# Substitutions in a minibinder against a Nitrospirota anti-sigma factor antagonist

The surface this binder covers is mostly helical, with leucines, alanines and a glycine bordered by polar and positively charged side chains. It belongs to an anti-sigma factor antagonist from Nitrospirota, and the 94-residue minibinder meets it with two helices and nearby loops.

Target sequence: MQITERRIGQSIILDLTGELSYANRTTFKAAVERSKRAGCRHLILNMQGVRFLDSSALGTLALLAQSFPAAQGMVSLLNPQSYVKEIITLANLHQILPVYNSEQDALAGSRLPAAG

Starting binder sequence: SNITVTVKERKGNKLTLQLNADVPIKKSVIEAAQKIMLSILSANTGITEVILLISEKYFKEDAADDADDADADDDLLVKIFAEFLLVVLHYFHN

Folding the sequences together gives this model.
């Protein structure tokens, strides 16, 4: 897994490339903790380069969503590939992790997907 | 560790799930799991309470100096959620 961090205003975008899995969970968790320490209010996970999710990755995303209380910040997903987006939706994770289809929309700080 | 989550029953707005494990699970992990499961379900299922049952053999009270490991607790939570999300898929979206 490769992770590129970009800061844009009060947001940090993590550009994720490769697999989000149990085997690389520590790399992902470390990037999240760096973003929290940097004081980001909006953590945006760019999923465009994510080719694979295992069931552990879905659990990791659920925990991450709950580690950002709305008063302290939020987490959202950006550009998941179509089958990844389908898995997220079937698992009901979109209820706690808003999904955006453009970086501009994610950066606008919307708490909900466009339809709310 | 081998973990499964299955629906035990639903009575109105209360969902009771059975957690099966082969390792001891701390009370605080179970409580954290219940809270997050409710957050996942509450918006579109009508569920207002989630109860996660485990056999007494695998239930562990928290100790003041379980210094051994937030990472192990997180790993258990991840596995519990992976199994719970199968419940969401099969029970609520089938």

All structures and outcomes here are computed rather than measured, so they are plausible predictions that remain untested. Each variant makes one substitution in the best design so far and is compared with it.

## S39I

How does S39I look for binding?

Prediction: Poor; modelled binding deteriorates. S39, in the binder's first helix, only grazes target Q66 and I96. With isoleucine, the binder cannot be placed reliably, so there are no new contacts to interpret. A branched, nonpolar side chain may be too bulky here. Serine stays.

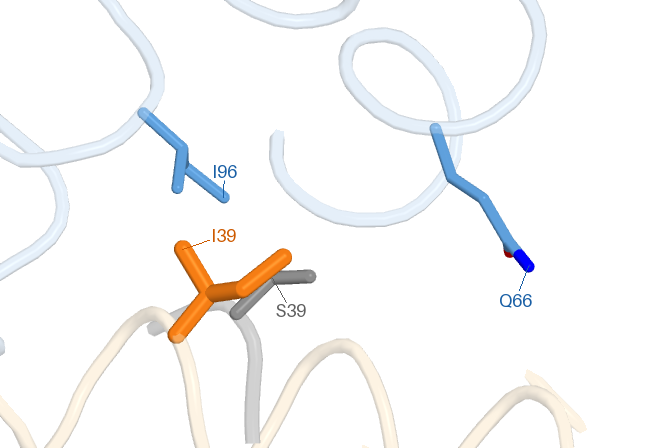
S39I beside target Q66 and I96, with the old side chain gray, the new one orange and target residues blue. Only one of the repeated predictions is pictured each time, with dashes for its possible hydrogen bonds; only those that persist from model to model count as bonds in the text.

## L89I

How should L89I rank against the best design so far?

Prediction: Above it in computed binding. L89, in the binder's second helix, rests against target L90. Isoleucine keeps that contact and adds target A91. Branching closer to the backbone probably fits the same nonpolar bulk more snugly against this patch. L89I is carried forward.

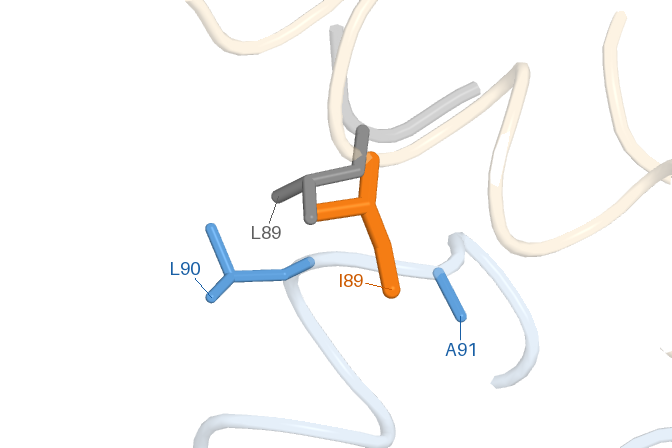
L89I with target L90 and A91.

## L41S

Should I expect L41S to boost binding?

Prediction: No, expect a large decline. Binder L41, in the first helix, merely brushes target N92. Serine makes no lasting target contact, although binder A43 now meets target Q95. These contacts do not explain so large a loss; leucine may support the binder's own fold, and it is retained.

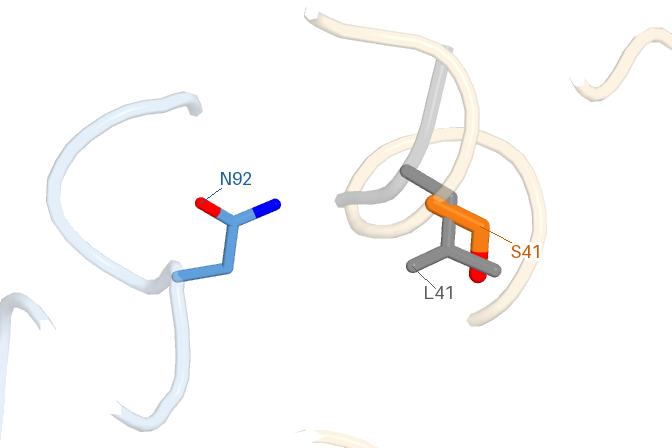
L41S near target N92.

## H93R

Is binding lost with H93R?

Prediction: No, it is expected to be preserved. Binder H93, in a loop, lies against target L90 and hydrogen-bonds to its backbone. Arginine has no persistent contact with the target, which suggests that those interactions contribute little. With no gain, histidine stays.

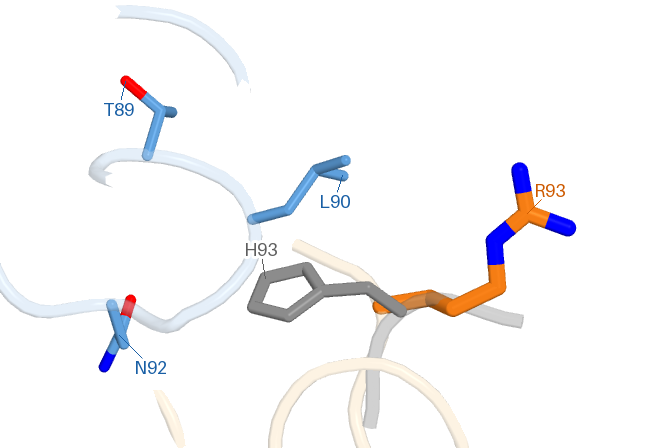
H93R with target T89, L90 and N92.

## L41E

Is L41E something I'd regret ordering?

Prediction: Probably; predicted binding gets worse. Glutamate replaces leucine's faint contact with a hydrogen bond to target N92, and binder N44 also settles against that residue. However, the backbone of binder I40 loses its own hydrogen bond to N92. The exchange may be a poor one, or glutamate, like serine, may fail to supply leucine's nonpolar support. L41 remains.

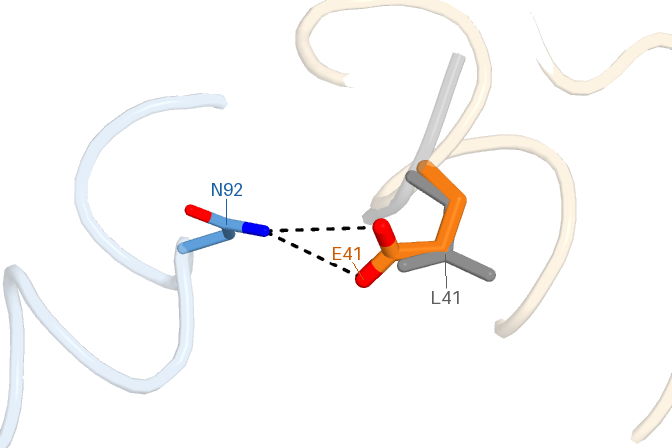
L41E beside target N92.

## L85A

How does L85A look for binding?

Prediction: Promising; modelled binding improves. L85, in the binder's second helix, touches target L58, A91 and L93, whereas alanine keeps only L58. The lost contacts cannot account for a gain. Perhaps leucine crowds the interface, and a small, helix-favoring residue lets the surfaces sit more comfortably together. L85A is carried forward with L89I.

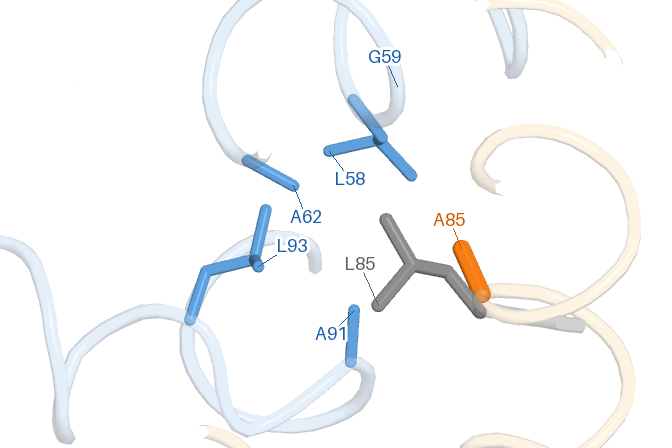
L85A among target L58, G59, A62, A91 and L93.

## H93W

Where should H93W rank against the best design so far?

Prediction: About level in computed binding. Binder H93 leans on target L90 in this design. Tryptophan does too, and also hydrogen-bonds to the L90 backbone. Taken with the arginine result, this suggests that the position has little influence. H93 is kept.

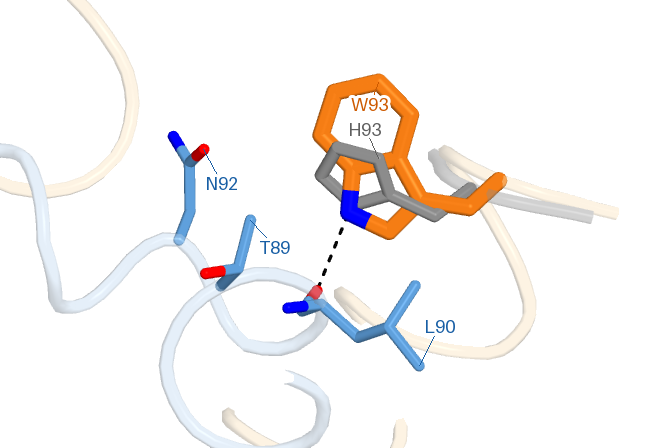
H93W with target T89, L90 and N92.

## I89H

Should I expect I89H to strengthen binding?

Prediction: No, expect a decline. Binder I89 spans target L90 and A91, while histidine reaches only L90. The contact gained with isoleucine disappears, and a flat, polar ring probably suits this nonpolar patch less well. Isoleucine stays.

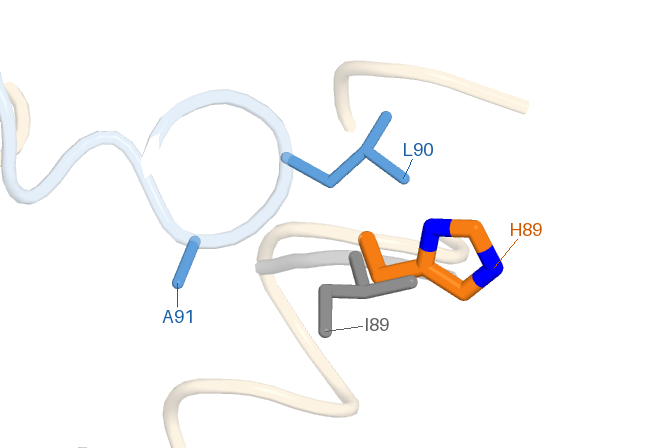
I89H with target L90 and A91.

## N44Q

Is binding lost with N44Q?

Prediction: Yes, modelled binding declines. N44, in a binder loop, hydrogen-bonds to target N92. Glutamine only skims target N92, H94 and Q95, although binder V88 gains a contact with N92. The extra methylene probably carries the amide out of position for the bond. Asparagine is retained.

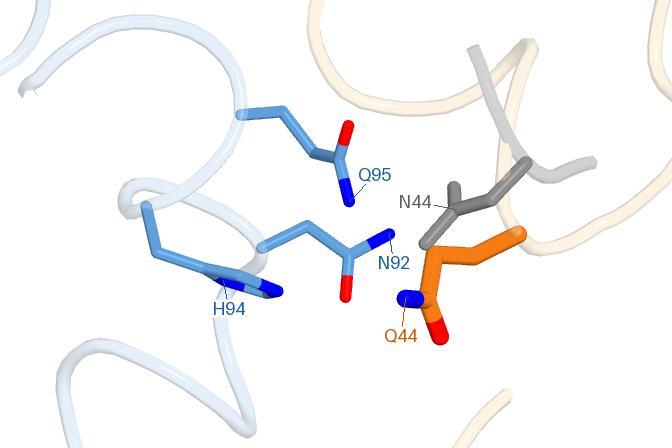
N44Q near target N92, H94 and Q95.

## V88L

Would I regret ordering V88L?

Prediction: Probably; computed binding gets worse. V88, in the binder's second helix, sits against target A91. So does leucine, and binder L86 gains a contact with target S55. The contacts give no clear reason for the decline, though the larger side chain may strain a close fit. Valine stays.

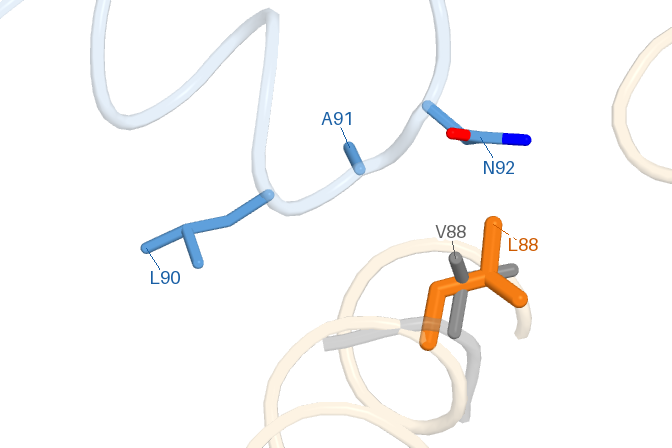
V88L with target L90, A91 and N92.

## D74S

How does D74S look for binding?

Prediction: Unremarkable, with predicted binding about the same. D74, in the binder's second helix, forms a salt bridge with target K29 in the starting design but now lies against target L63. Serine makes only glancing contact with either. Aspartate's charge appears dispensable, but the substitution offers no gain and is not adopted.

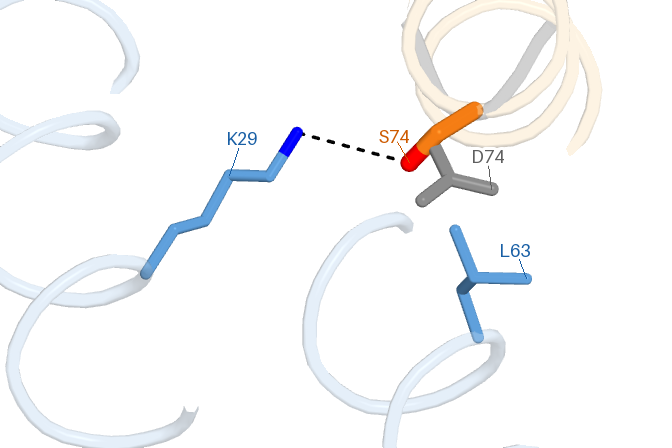
D74S near target K29 and L63.

## V88I

How should V88I rank against the best design so far?

Prediction: Below it in modelled binding. Isoleucine keeps both valine's branching near the backbone and its contact with target A91, so the contacts again leave the result unexplained. Since leucine and isoleucine each add a carbon and both fare worse, limited room is a reasonable inference. Binder V88 remains.

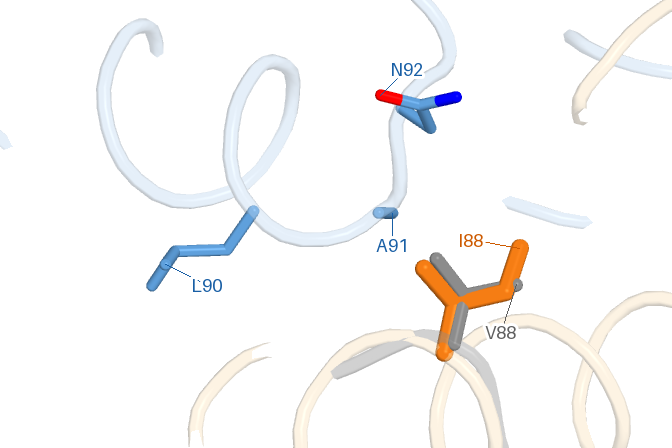
V88I with target L90, A91 and N92.

## F81L

Should I expect F81L to boost binding?

Prediction: Yes, a large boost is expected. F81, in the binder's second helix, covers target G59 and A62. Leucine retains both and adds target L63. Elsewhere, binder I36 gains target A62 and L63, and binder V78 gains target T60.

Glycine and alanine leave a shallow stretch on the target helix. Replacing a rigid ring with a smaller aliphatic side chain probably lets both binder helices settle around it. F81L is carried forward with L85A and L89I.

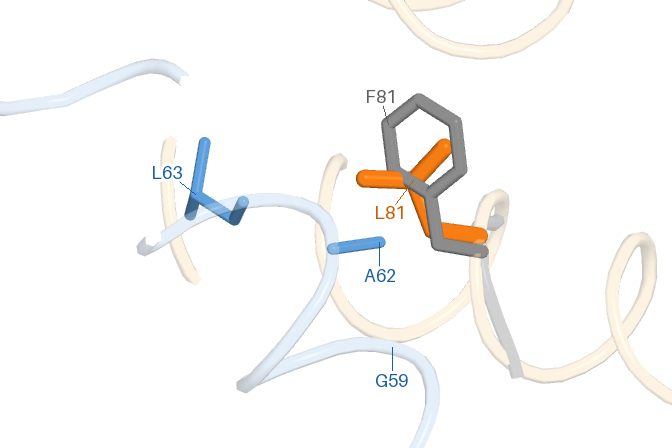
F81L with target G59, A62 and L63.

## A82G

Is binding lost with A82G?

Prediction: No, computed binding is preserved. A82, in the binder's second helix, meets target S55. Glycine has only slight contact with target S55 and G59, while binder K79 picks up target Y22. Either the methyl group matters little or the new contact compensates. Alanine stays.

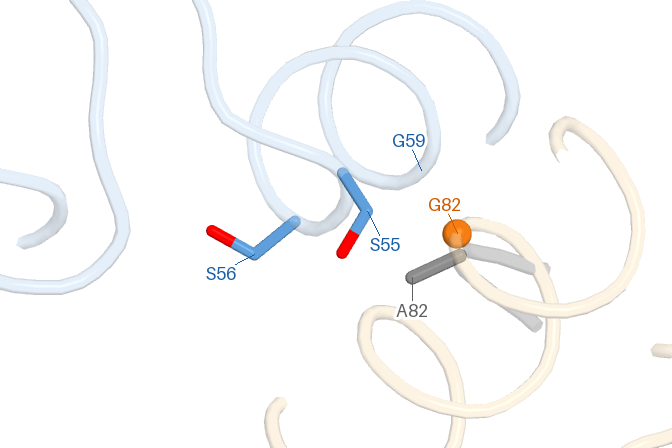
A82G near target S55, S56 and G59.

## D75T

Is D75T something I'd regret ordering?

Prediction: Not really; predicted binding is essentially unchanged. D75, in the binder's second helix, forms a salt bridge with target R25, whereas threonine holds no consistent target contact. The bridge may be worth little because pairing charges costs them favorable interactions with water. D75 is kept.

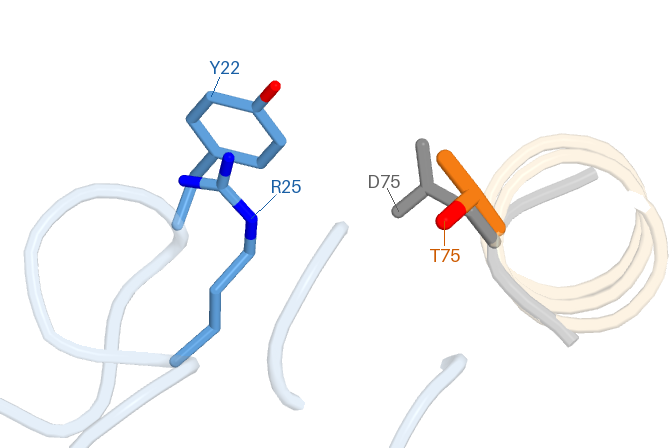
D75T near target Y22 and R25.

## L77I

How does L77I look for binding?

Prediction: Unremarkable; modelled binding holds steady. L77, in the binder's second helix, rests on target L63, as does isoleucine. Unlike the same substitution at binder position 89, moving the branch brings no new partner within reach. Leucine stays.

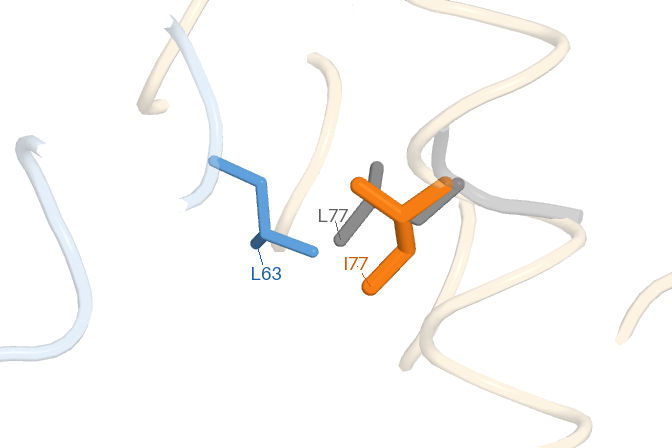
L77I beside target L63.

## L77Q

Where should L77Q rank against the best design so far?

Prediction: About level in computed binding. Glutamine maintains leucine's contact with target L63, perhaps through its methylene groups while the amide faces water. The position seems to tolerate changes in both shape and polarity. Binder L77 remains.

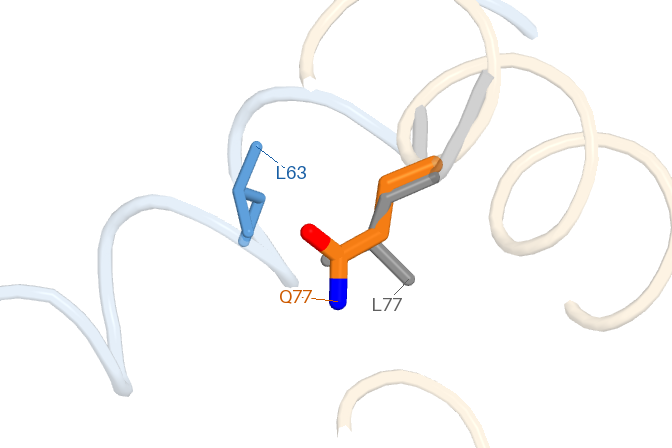
L77Q beside target L63.

## I36Q

Should I expect I36Q to strengthen binding?

Prediction: No, expect a steep decline. I36, in the binder's first helix, nestles against target A62, L63 and Q66. With glutamine, the arrangement of the complex becomes too uncertain to assign contacts. A likely cause is the cost of burying an amide against a largely nonpolar patch. Isoleucine is retained.

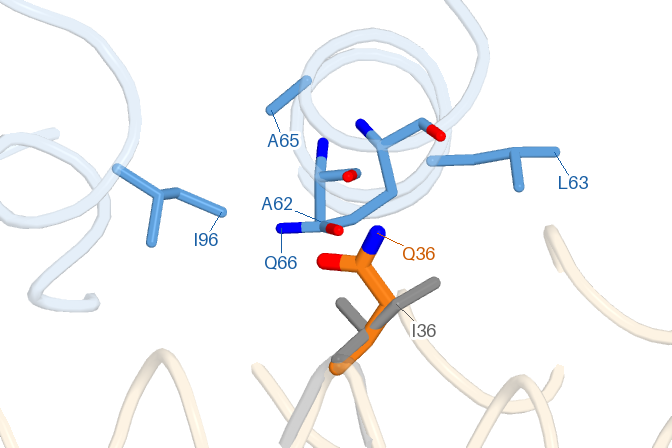
I36Q laid onto the earlier design's pose, with target A62, L63, A65, Q66 and I96.

## A85Y

Is binding lost with A85Y?

Prediction: Yes, modelled binding falls sharply. Binder A85 touches only target L58, and tyrosine adds target G59, A62 and A91. Yet binder I40 loses its packing against target N92 and L93, and binder N44 loses target Q95. The ring probably wedges the surfaces apart, consistent with alanine also outperforming leucine here. Alanine stays.

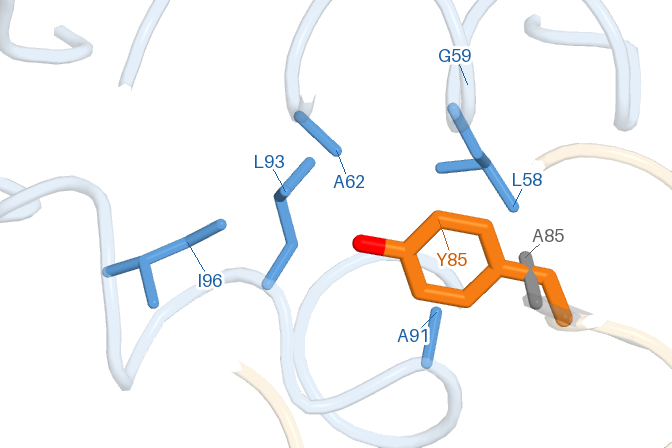
A85Y among target L58, G59, A62, A91, L93 and I96.

## F81L, L85A and L89I together

The best design overall carries these three substitutions. It ranks far above the start in predicted binding, and its interface is modelled with confidence.

Final binder sequence: SNITVTVKERKGNKLTLQLNADVPIKKSVIEAAQKIMLSILSANTGITEVILLISEKYFKEDAADDADDADADDDLLVKILAEFALVVIHYFHN

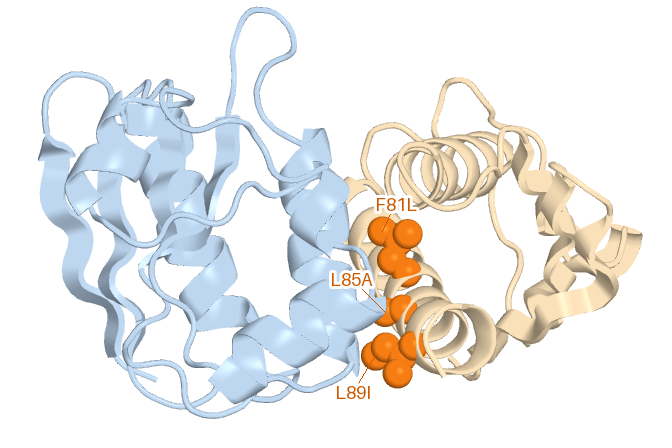
The final complex, with the target pale blue, the binder pale orange and side chains that differ from the start as orange spheres.

## What this target wants from a binder

The predictions favor a nonpolar core with carefully sized side chains. On the binder's second helix, that means leucine at 81 against target G59, A62 and L63, alanine at 85 against target L58, valine at 88 against target A91, and isoleucine at 89 across target L90 and A91. On the first helix, they favor isoleucine at 36 and leucine at 41, although the latter hardly meets the target.

Beside this core, they favor short polar side chains. In the final model, binder S39 hydrogen-bonds to target Q66, while binder N44 and the I40 backbone hydrogen-bond to target N92. Binder positions 74, 75, 77, 82 and 93 tolerate the substitutions tried, each taken singly.

The predictions argue against polar replacements at binder positions 36, 41 and 89, and against extra bulk at 39, 44, 81, 85 and 88. They favor side chains that let the whole interface fit together, even when a larger one would touch more of the target.